Client: My target is a RES family NAD+ phosphorylase from Gammaproteobacteria, possibly just one domain of it, and my binder is a nanobody.

The target sequence is MVGIPHCSYVMAAFTHVNPDGARFNTADFGAYYAAPDVHTAIKETVHHMERVMGYTQEPAQDIQMRCIDAWFNAELTDITDQTYLDSELYHPTNYSHSQALACSLKSEKQDGVVYQSVRHQGYNCYALFKPNLVTKVCQSKHYSYKWNGKSVNAVFEMQLV

The starting nanobody is QVQLVESGGGLVQAGGSLRLSCAASGATISDFRITWFRQAPGKEREFVAAVSRIGGSTTYLPSVKGRFTISRDNAKNTVYLQMSSLKPEDTAVYYCGGLLSISGGSRRVKEYWGQGTQVTVSS

Computed backbone of the complex, before any changes:
């Protein structure tokens, strides 16, 4: 099946620890996050970076972010409809309910979740619990996120020459 | 086998209109959440519009809101993207993607993509 690449995001050099997990994983396990478009991926990762850097009180610095094109084949739990959008699964900052769902789905050996971006509503995001669902990866663009000590106030695309 | 096939692209003058179709085969269009994306040469893929499976709610890229309308016709097993007031920056390959419900009771879905249809808007 021919598909499109999904933009996934990975912190370059893995220099930052996420002690509280993310929306659909705890600190005890990881999930593979992706979006079908880079704009959504940037918004999600800016929010995530601000959460991590603010919690850890990191000084101003540039963070190198790598977008990786990823193809996957998965049977996802769909929480994109309106009844879920109005629920605690989509709380902007409190991830306890979404993490509980992820733990339950992972314990049932489910593949992952498709959800709408909280920061870019109407746009799909994916969280995969199994690494073997990703059938192909390619490196894509690099970005530099400018952390000023309080927020990410600029995002630059790095181009190869 | 399940397929989504785009059609209706072509060359059109600025200010003109086109209607793109995303037809499903091997599955029922009402079981899909359908999303249109576009990609211009040398640019990243960009979200355009989506229609939900349940309730039929729609979402649009701000730069096309008011000019493009997404709709679903279950009788023809097709989702349409009606594009009006076209501009040269709307020139792209348009892709239809979908999340197909594979079990009505379990909320599991699988993702499918078409091969794209070219839209060219001349000034």
């Amino acid at each position: 099946m021919v598909g499109i690449p999904h933009c996934s995001y990975v912190m370059a050099a893995f220099t930052h620890v996420n002690p509280d997990g993310a929306r659909f994983n705890t600190a005890d396990f990881g999930a593979y996050y992706a979006a079908p478009d880079v704009h959504t991926a940037i918004k999600e990762t800016v929010h995530h970076m601000e959460r991590v850097m603010g919690y850890t009180q990191e000084p101003a610095q540039d963070i190198q972010m790598r977008c990786i094109d990823a193809w996957f084949n998965a049977e996802l739990t769909d929480i994109t409809d309106q009844t879920y959008l109005d629920s605690e699964l989509y709380h902007p900052t409190n991830y306890s309910h979404s993490q509980a769902l992820a733990c339950s789905l992972k314990s049932e050996k489910q593949d992952g979740v498709v959800y709408q971006s909280v920061r870019h509503q109407g746009y799909n995001c994916y969280a995969l619990f199994k690494p073997n669902l990703v059938t192909k990866v390619c490196q894509s663009k690099h970005y530099s996120y400018k952390w000023n000590g309080k927020s990410v106030n600029a995002v630059f695309e790095m181009q190869l020459v | 086998q399940v397929q989504l096939v785009e059609s209706g692209g072509g060359l059109v003058q600025a200010g003109g209109s086109l209607r793109l179709s995303c037809a499903a085969s091997g599955a029922t269009i009402s079981d899909f959440r359908i999303t249109w994306f576009r990609q211009a040469p040398g640019k990243e893929r960009e979200f355009v519009a989506a229609v939900s499976r349940i309730g039929g709610s729609t979402t649009y890229l701000p730069s096309v809101k008011g000019r493009f309308t997404i709709s679903r016709d279950n009788a023809k097993n097709t989702v349409y993207l009606q594009m009006s007031s076209l501009k040269p920056e709307d020139t792209a390959v348009y892709y239809c993607g979908g999340l197909l419900s594979i079990s009505g009771g379990s909320r599991r879905v699988k993702e499918y993509w078409g091969q794209g249809t070219q839209v060219t808007v001349s000034s």

Where do the two meet?

Consultant: Everything I say about structures and binding comes from computation rather than measurement. Residues are numbered sequentially along each chain, with no antibody scheme. The nanobody's CDR3 runs along the target's E75, L76 and D78 and reaches Y84 and Y126, while its framework lies against the target's N-terminus, P36, V38 and Y123. Each round is compared with the template, the best design so far.

Client: If we swap in E111L, in CDR3, does the binder hold the target any differently?

Consultant: Yes, it is predicted to hold on better. The binder's E111 lies against the target's Y126 and hydrogen-bonds to it and to H6. L111 gives up those bonds, nestles against F72 and Y126, and makes a backbone hydrogen bond with A74. An aliphatic side chain probably suits these aromatic rings better than a charge does. The pose also shifts, with the binder's R33 replacing its R53 as the salt-bridge partner of the target's D78, so the gain may not be entirely local. E111L becomes the template.

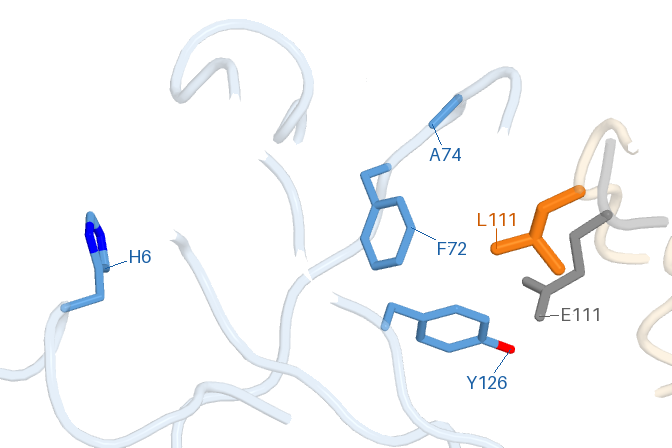
E111L beside the target's H6, F72, A74 and Y126, with the old side chain gray, the new one orange and target residues blue. The close-ups each come from a single predicted structure, whose polar contacts are dashed; a bond that most other predictions lack is treated as absent in the text.

Client: Should R107K, also in CDR3, bind worse than the template?

Consultant: No, the prediction is about the same. Both arginine and lysine make a backbone-to-backbone hydrogen bond with the target's D78, which needs no particular side chain. The template keeps R107.

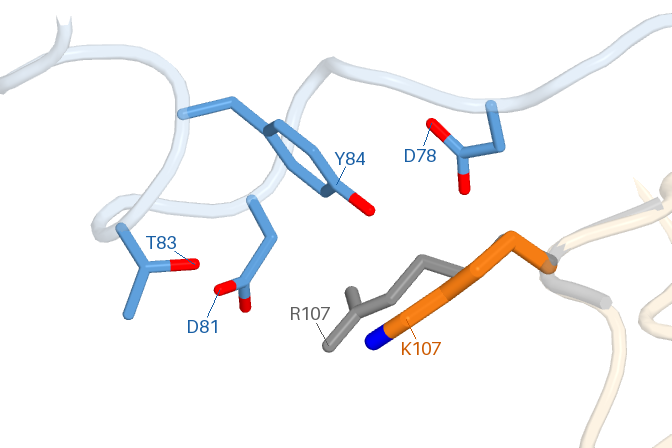
R107K near the target's D78, D81, T83 and Y84.

Client: Would L111W leave it binding any differently?

Consultant: Yes, far more weakly in the prediction. Leucine fits against the target's F72 and Y126, whereas the tryptophan variant cannot be placed reliably on the target. The indole may be too large for that space. L111 stays.

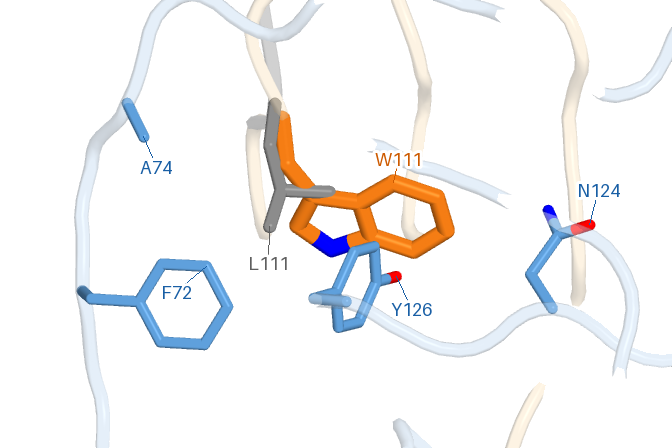
L111W laid onto the earlier design's pose, with the target's F72, A74, N124 and Y126.

Client: Could L99F/R107Q, both in CDR3, cost the binder some grip?

Consultant: Yes, the predicted grip loosens greatly. In the template, L99 grazes the target's V114 and N124, and R107 bonds to D78 through its backbone. The variant has no dependable pose. Phenylalanine might crowd the interface, but I cannot separate the two mutations, and neither is kept.

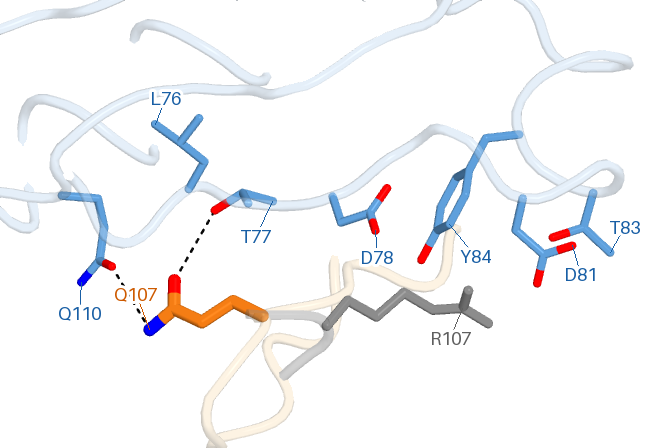
R107Q with the target's L76, T77, D78, D81, T83, Y84 and Q110.

Client: Tell me what R108N/V109I, in the same loop, does to predicted affinity.

Consultant: It lowers it sharply. The binder's R108 forms a salt bridge with the target's E75, while V109 pairs backbones with L76 and rests against L76 and D78. After the mutations, no trustworthy placement emerges. Either the lost charge or extra bulk beside the paired backbones could be responsible. The template stands.

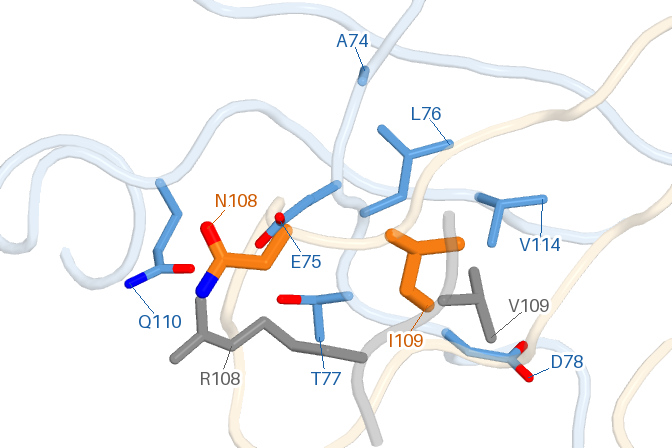
R108N/V109I laid onto the earlier design's pose, along the target's A74 to D78, Q110 and V114.

Client: Does R33Y, in CDR1, bind less well than the template?

Consultant: Yes, much less well, by prediction. The binder's R33 makes a salt bridge with the target's D78 and a hydrogen bond to T80. With tyrosine, the docking becomes uncertain. A rigid, neutral ring is probably a poor substitute for a flexible positive chain near an aspartate, so we discard it.

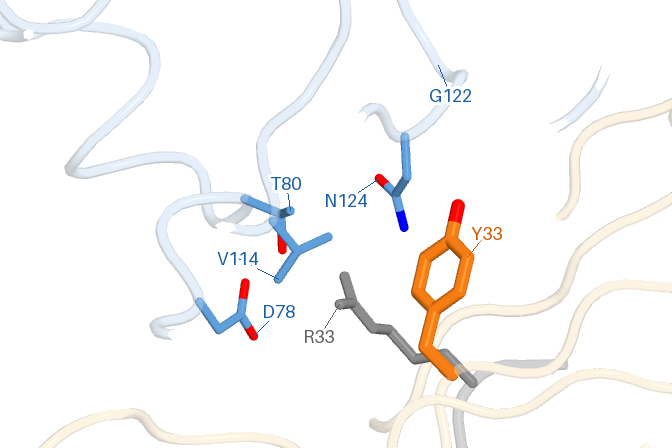
R33Y near the target's D78, T80, V114, G122 and N124.

Client: If we put I102N into CDR3, does the hold change?

Consultant: Yes, it is expected to lose hold. The binder's I102 leans on the target's E75, which asparagine only brushes. The binder's R108 also trades its salt bridge with E75 for simple contact. Glutamate has a hydrocarbon stem, and isoleucine may cover it better than a polar amide can. I102 stays.

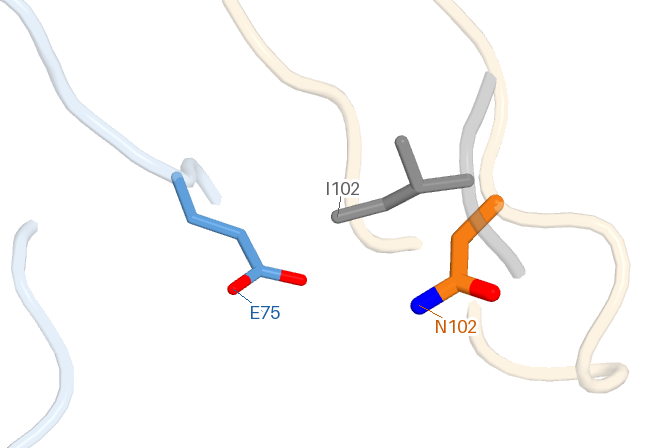
I102N beside the target's E75.

Client: In deciding what to keep, should I expect T59F, in CDR2, to bind worse?

Consultant: Yes, it is predicted to be far worse. The binder's T59 lightly touches the target's Y123, and phenylalanine finds no lasting contact there. Elsewhere, the binder's W113 loses contact with the target's P36, although an unfavorable approach between the binder's E44 and the target's D69 also disappears. These changes do not readily explain so large a drop. We keep T59.

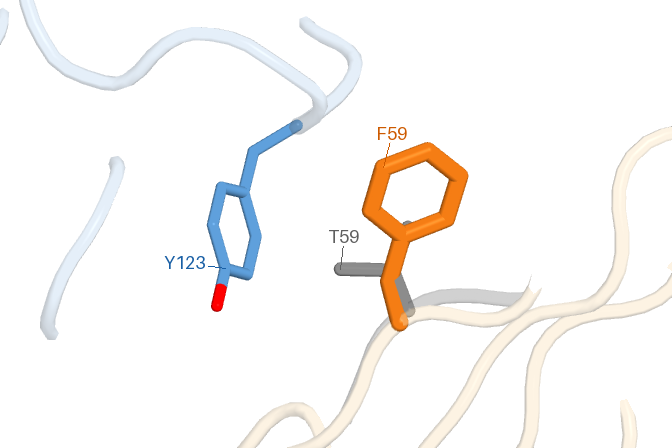
T59F beside the target's Y123.

Client: Would R33K/S101R, in CDR1 and CDR3, make it bind any differently?

Consultant: Yes, more strongly, according to the prediction. K33 gives up arginine's bonds to the target's D78 and T80, and just skims T80 and N124. Neither serine nor arginine at binder position 101 makes a consistent contact. The framework rearranges: the binder's E44 moves from the target's C67 to Y9, and its R45 gains hydrogen bonds with C7 and Y9. Added positive charge might suit this acidic stretch of the target, but the mutated residues' contacts do not explain the gain, and neither can take the credit alone. Both join E111L in the template.

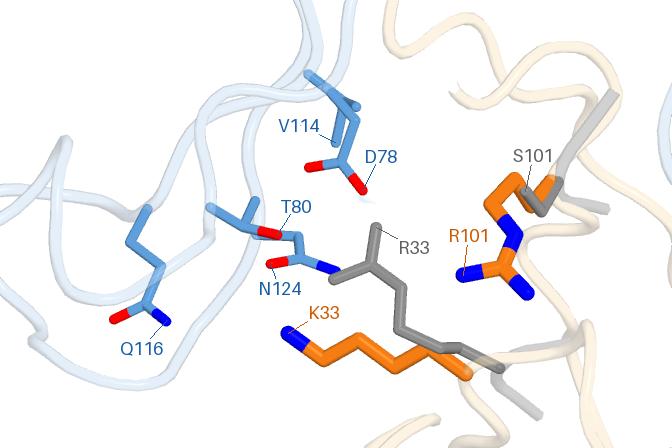
R33K/S101R with the target's D78, T80, V114, Q116 and N124.

Client: On this template, could L111W cost it some grip?

Consultant: Yes, the modelled grip is far looser. Leucine's contact with the target's F72 and Y126 again gives way to an unresolved pose. The same result on two templates strengthens the case for a size limit, and L111 remains.

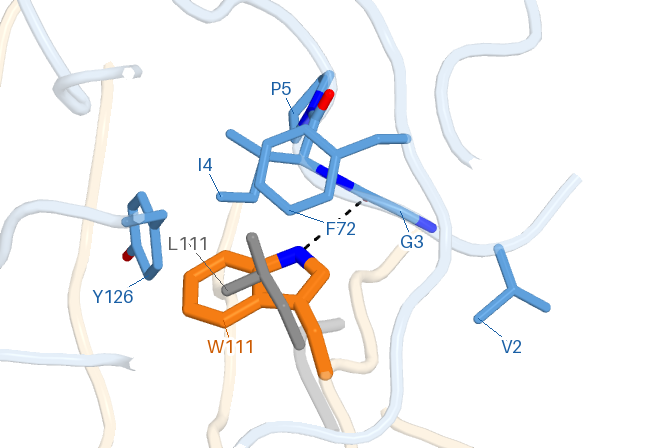
L111W with the target's V2, G3, I4, P5, F72 and Y126.

Client: What does L99Q/L111N do to predicted affinity?

Consultant: It lowers it a great deal. The binder's Q99 actually makes more contact than leucine, settling against the target's V114 and hydrogen-bonding to N124. N111, however, only grazes F72, L76 and Y126. I suspect that losing hydrophobic contact with the rings outweighs the new bond, though the pair does not isolate that. Neither mutation is carried forward.

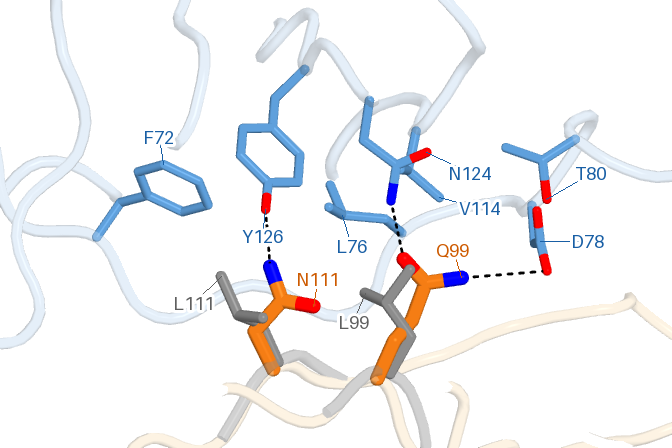
L99Q/L111N among the target's F72, L76, D78, T80, V114, N124 and Y126.

Client: Does I54T, in CDR2, bind less well?

Consultant: No, it should bind about as well. Neither residue engages the target consistently, which probably explains the tolerance. The binder's K33 gains salt bridges with the target's D78 and D81, without a clear predicted benefit. The template is unchanged.

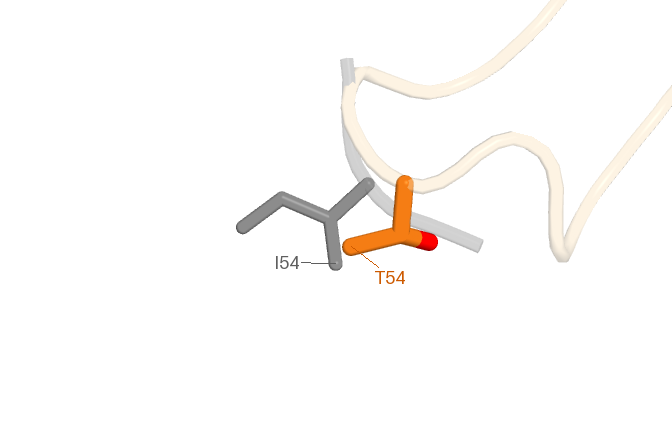
I54T, with no target residue close enough to be drawn.

Client: If we swap in L100N/L111P, both in CDR3, does it hold on any differently?

Consultant: Yes, it is predicted to lose much of its hold. Binder position 100 stays clear of the target with either residue. The binder adopts a different pose, in which P111 leaves the target's F72 and Y126 for T77, I79 and Y84. Proline restricts the backbone and lacks an amide hydrogen, so it may distort the loop, though L100N could contribute too. Both are dropped.

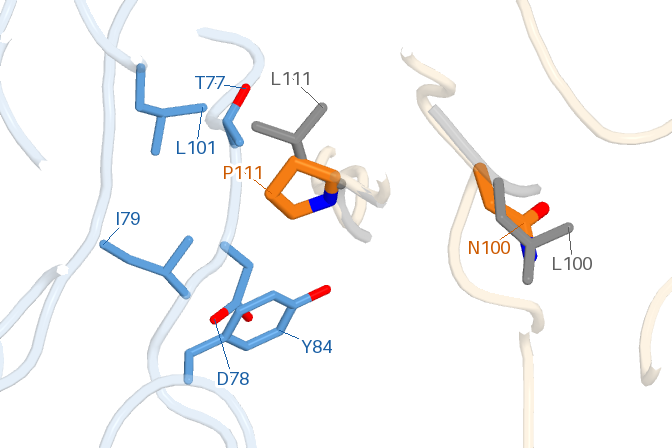
L100N/L111P with the old binder laid onto the new pose, near the target's T77, D78, I79, Y84 and L101.

Client: Should S106H/R107N, in CDR3, bind worse than the template?

Consultant: No, the prediction is much the same. The binder's H106 loses serine's faint contact with the target's T77. N107 no longer lies against the target's Y84 as arginine does, but still hydrogen-bonds to it, keeps the backbone pairing with D78 and adds another bond to that backbone. The binder's R108 also gains a hydrogen bond to the target's Q110. Position 107 seems able to do without a charge here. We stay with the template.

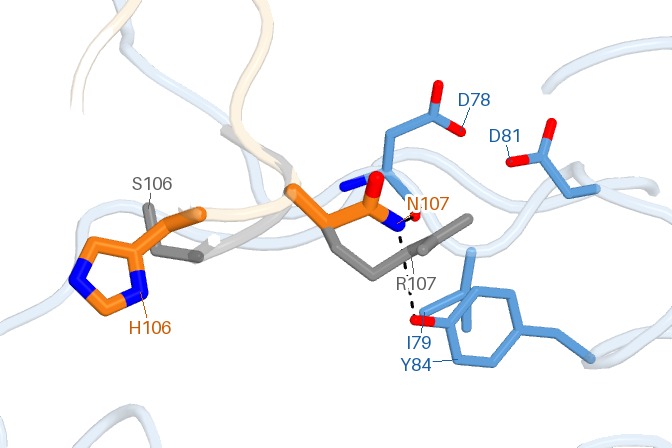
S106H/R107N near the target's D78, I79, D81 and Y84.

Client: Would K33V leave it binding any differently?

Consultant: Yes, the computed binding is far weaker. The binder's K33 only skims the target's T80 and N124, yet with valine there is no credible pose. Lysine may supply a longer-range attraction to the target's D78 and D81 that a short, neutral residue cannot. K33 stays.

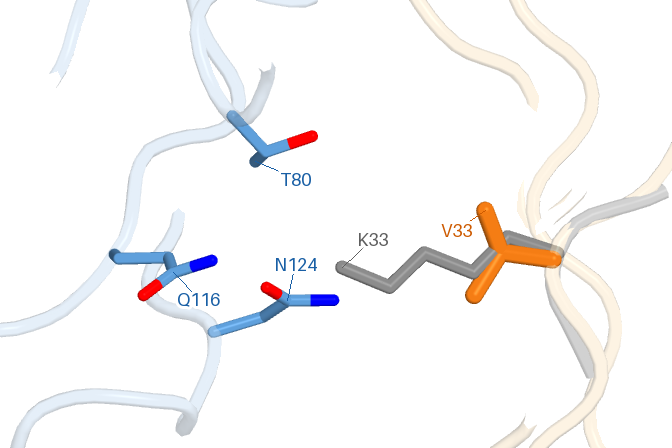
K33V laid onto the earlier design's pose, with the target's T80, Q116 and N124.

Client: Could R107H/R108E cost it some grip?

Consultant: Yes, a great deal of predicted grip. In the template, R107 engages the target's D78 and Y84, and R108 lies at the edge of E75, L76 and Q110. The variant finds no reliable placement. Removing positive charges and putting a glutamate near E75 plausibly causes repulsion, although histidine's share is unknown. The arginines stay.

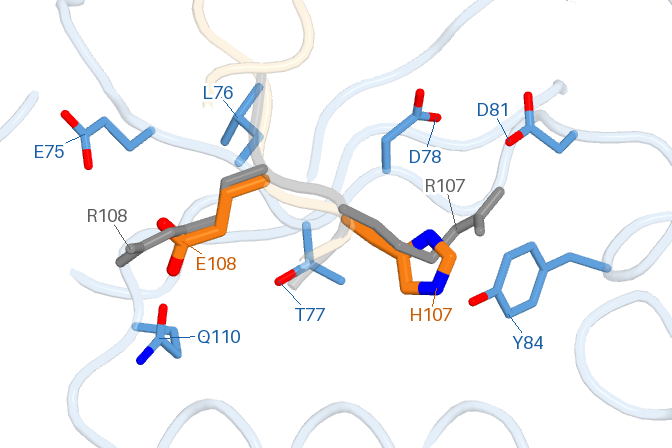
R107H/R108E along the target's E75 to D78, D81, Y84 and Q110.

Client: Tell me what K33S does to predicted affinity.

Consultant: It lowers it steeply. Serine loses lysine's light contact with the target's T80 and N124, and the binder's R53 loses its salt bridge with D78. New contacts elsewhere, including the binder's W113 with the target's C7, do not compensate. Together with tyrosine and valine, this suggests that position 33 needs a long, positive side chain. The template keeps lysine.

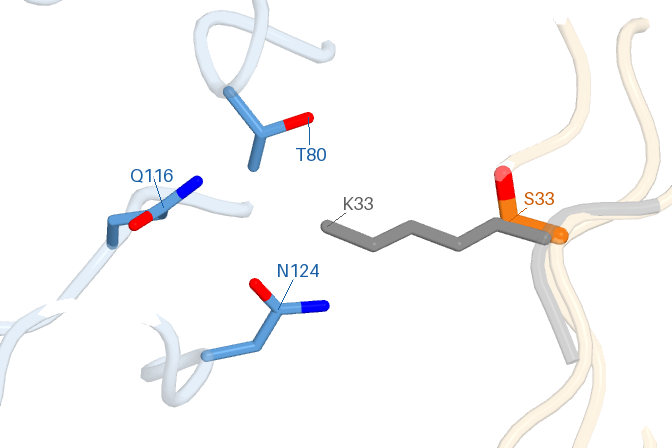
K33S near the target's T80, Q116 and N124.

Client: Which design is best overall?

Consultant: R33K/S101R/E111L. It is predicted to bind far better than the starting nanobody, with moderate confidence in the modelled interface.

Its sequence is QVQLVESGGGLVQAGGSLRLSCAASGATISDFKITWFRQAPGKEREFVAAVSRIGGSTTYLPSVKGRFTISRDNAKNTVYLQMSSLKPEDTAVYYCGGLLRISGGSRRVKLYWGQGTQVTVSS

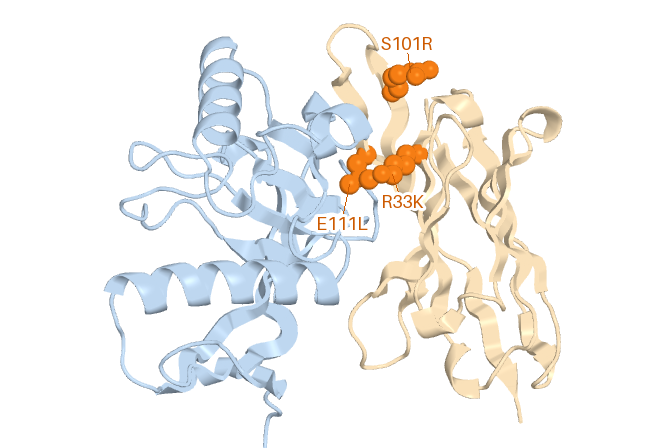
The whole final complex, with the target pale blue, the binder pale orange and the side chains that differ from the start as orange spheres.

Client: So what does this target want from a binder?

Consultant: The predictions favor a medium-sized hydrophobic residue, leucine, at binder position 111, against the target's F72 and Y126. They favor a CDR3 that pairs its backbone with the target's L76 and D78 through positions 109 and 107, with I102 covering E75. Position 107 tolerates lysine or, alongside S106H, asparagine.

Near the target's acidic residues, they favor positive charge: lysine or arginine at binder position 33, R53 bridging to D78, and probably R108. The framework carries the rest, though no round tests it. Its F37, F47 and W113 lie against the target's H6, P36, D37 and Y123, while E44 and R45 hydrogen-bond around Y9.

The predictions argue against tryptophan at binder position 111, neutral residues at 33, asparagine at 102 and phenylalanine at 59. With less certainty, because these come only in pairs, they also disfavor asparagine or proline at 111 and removing or reversing the charge at 108.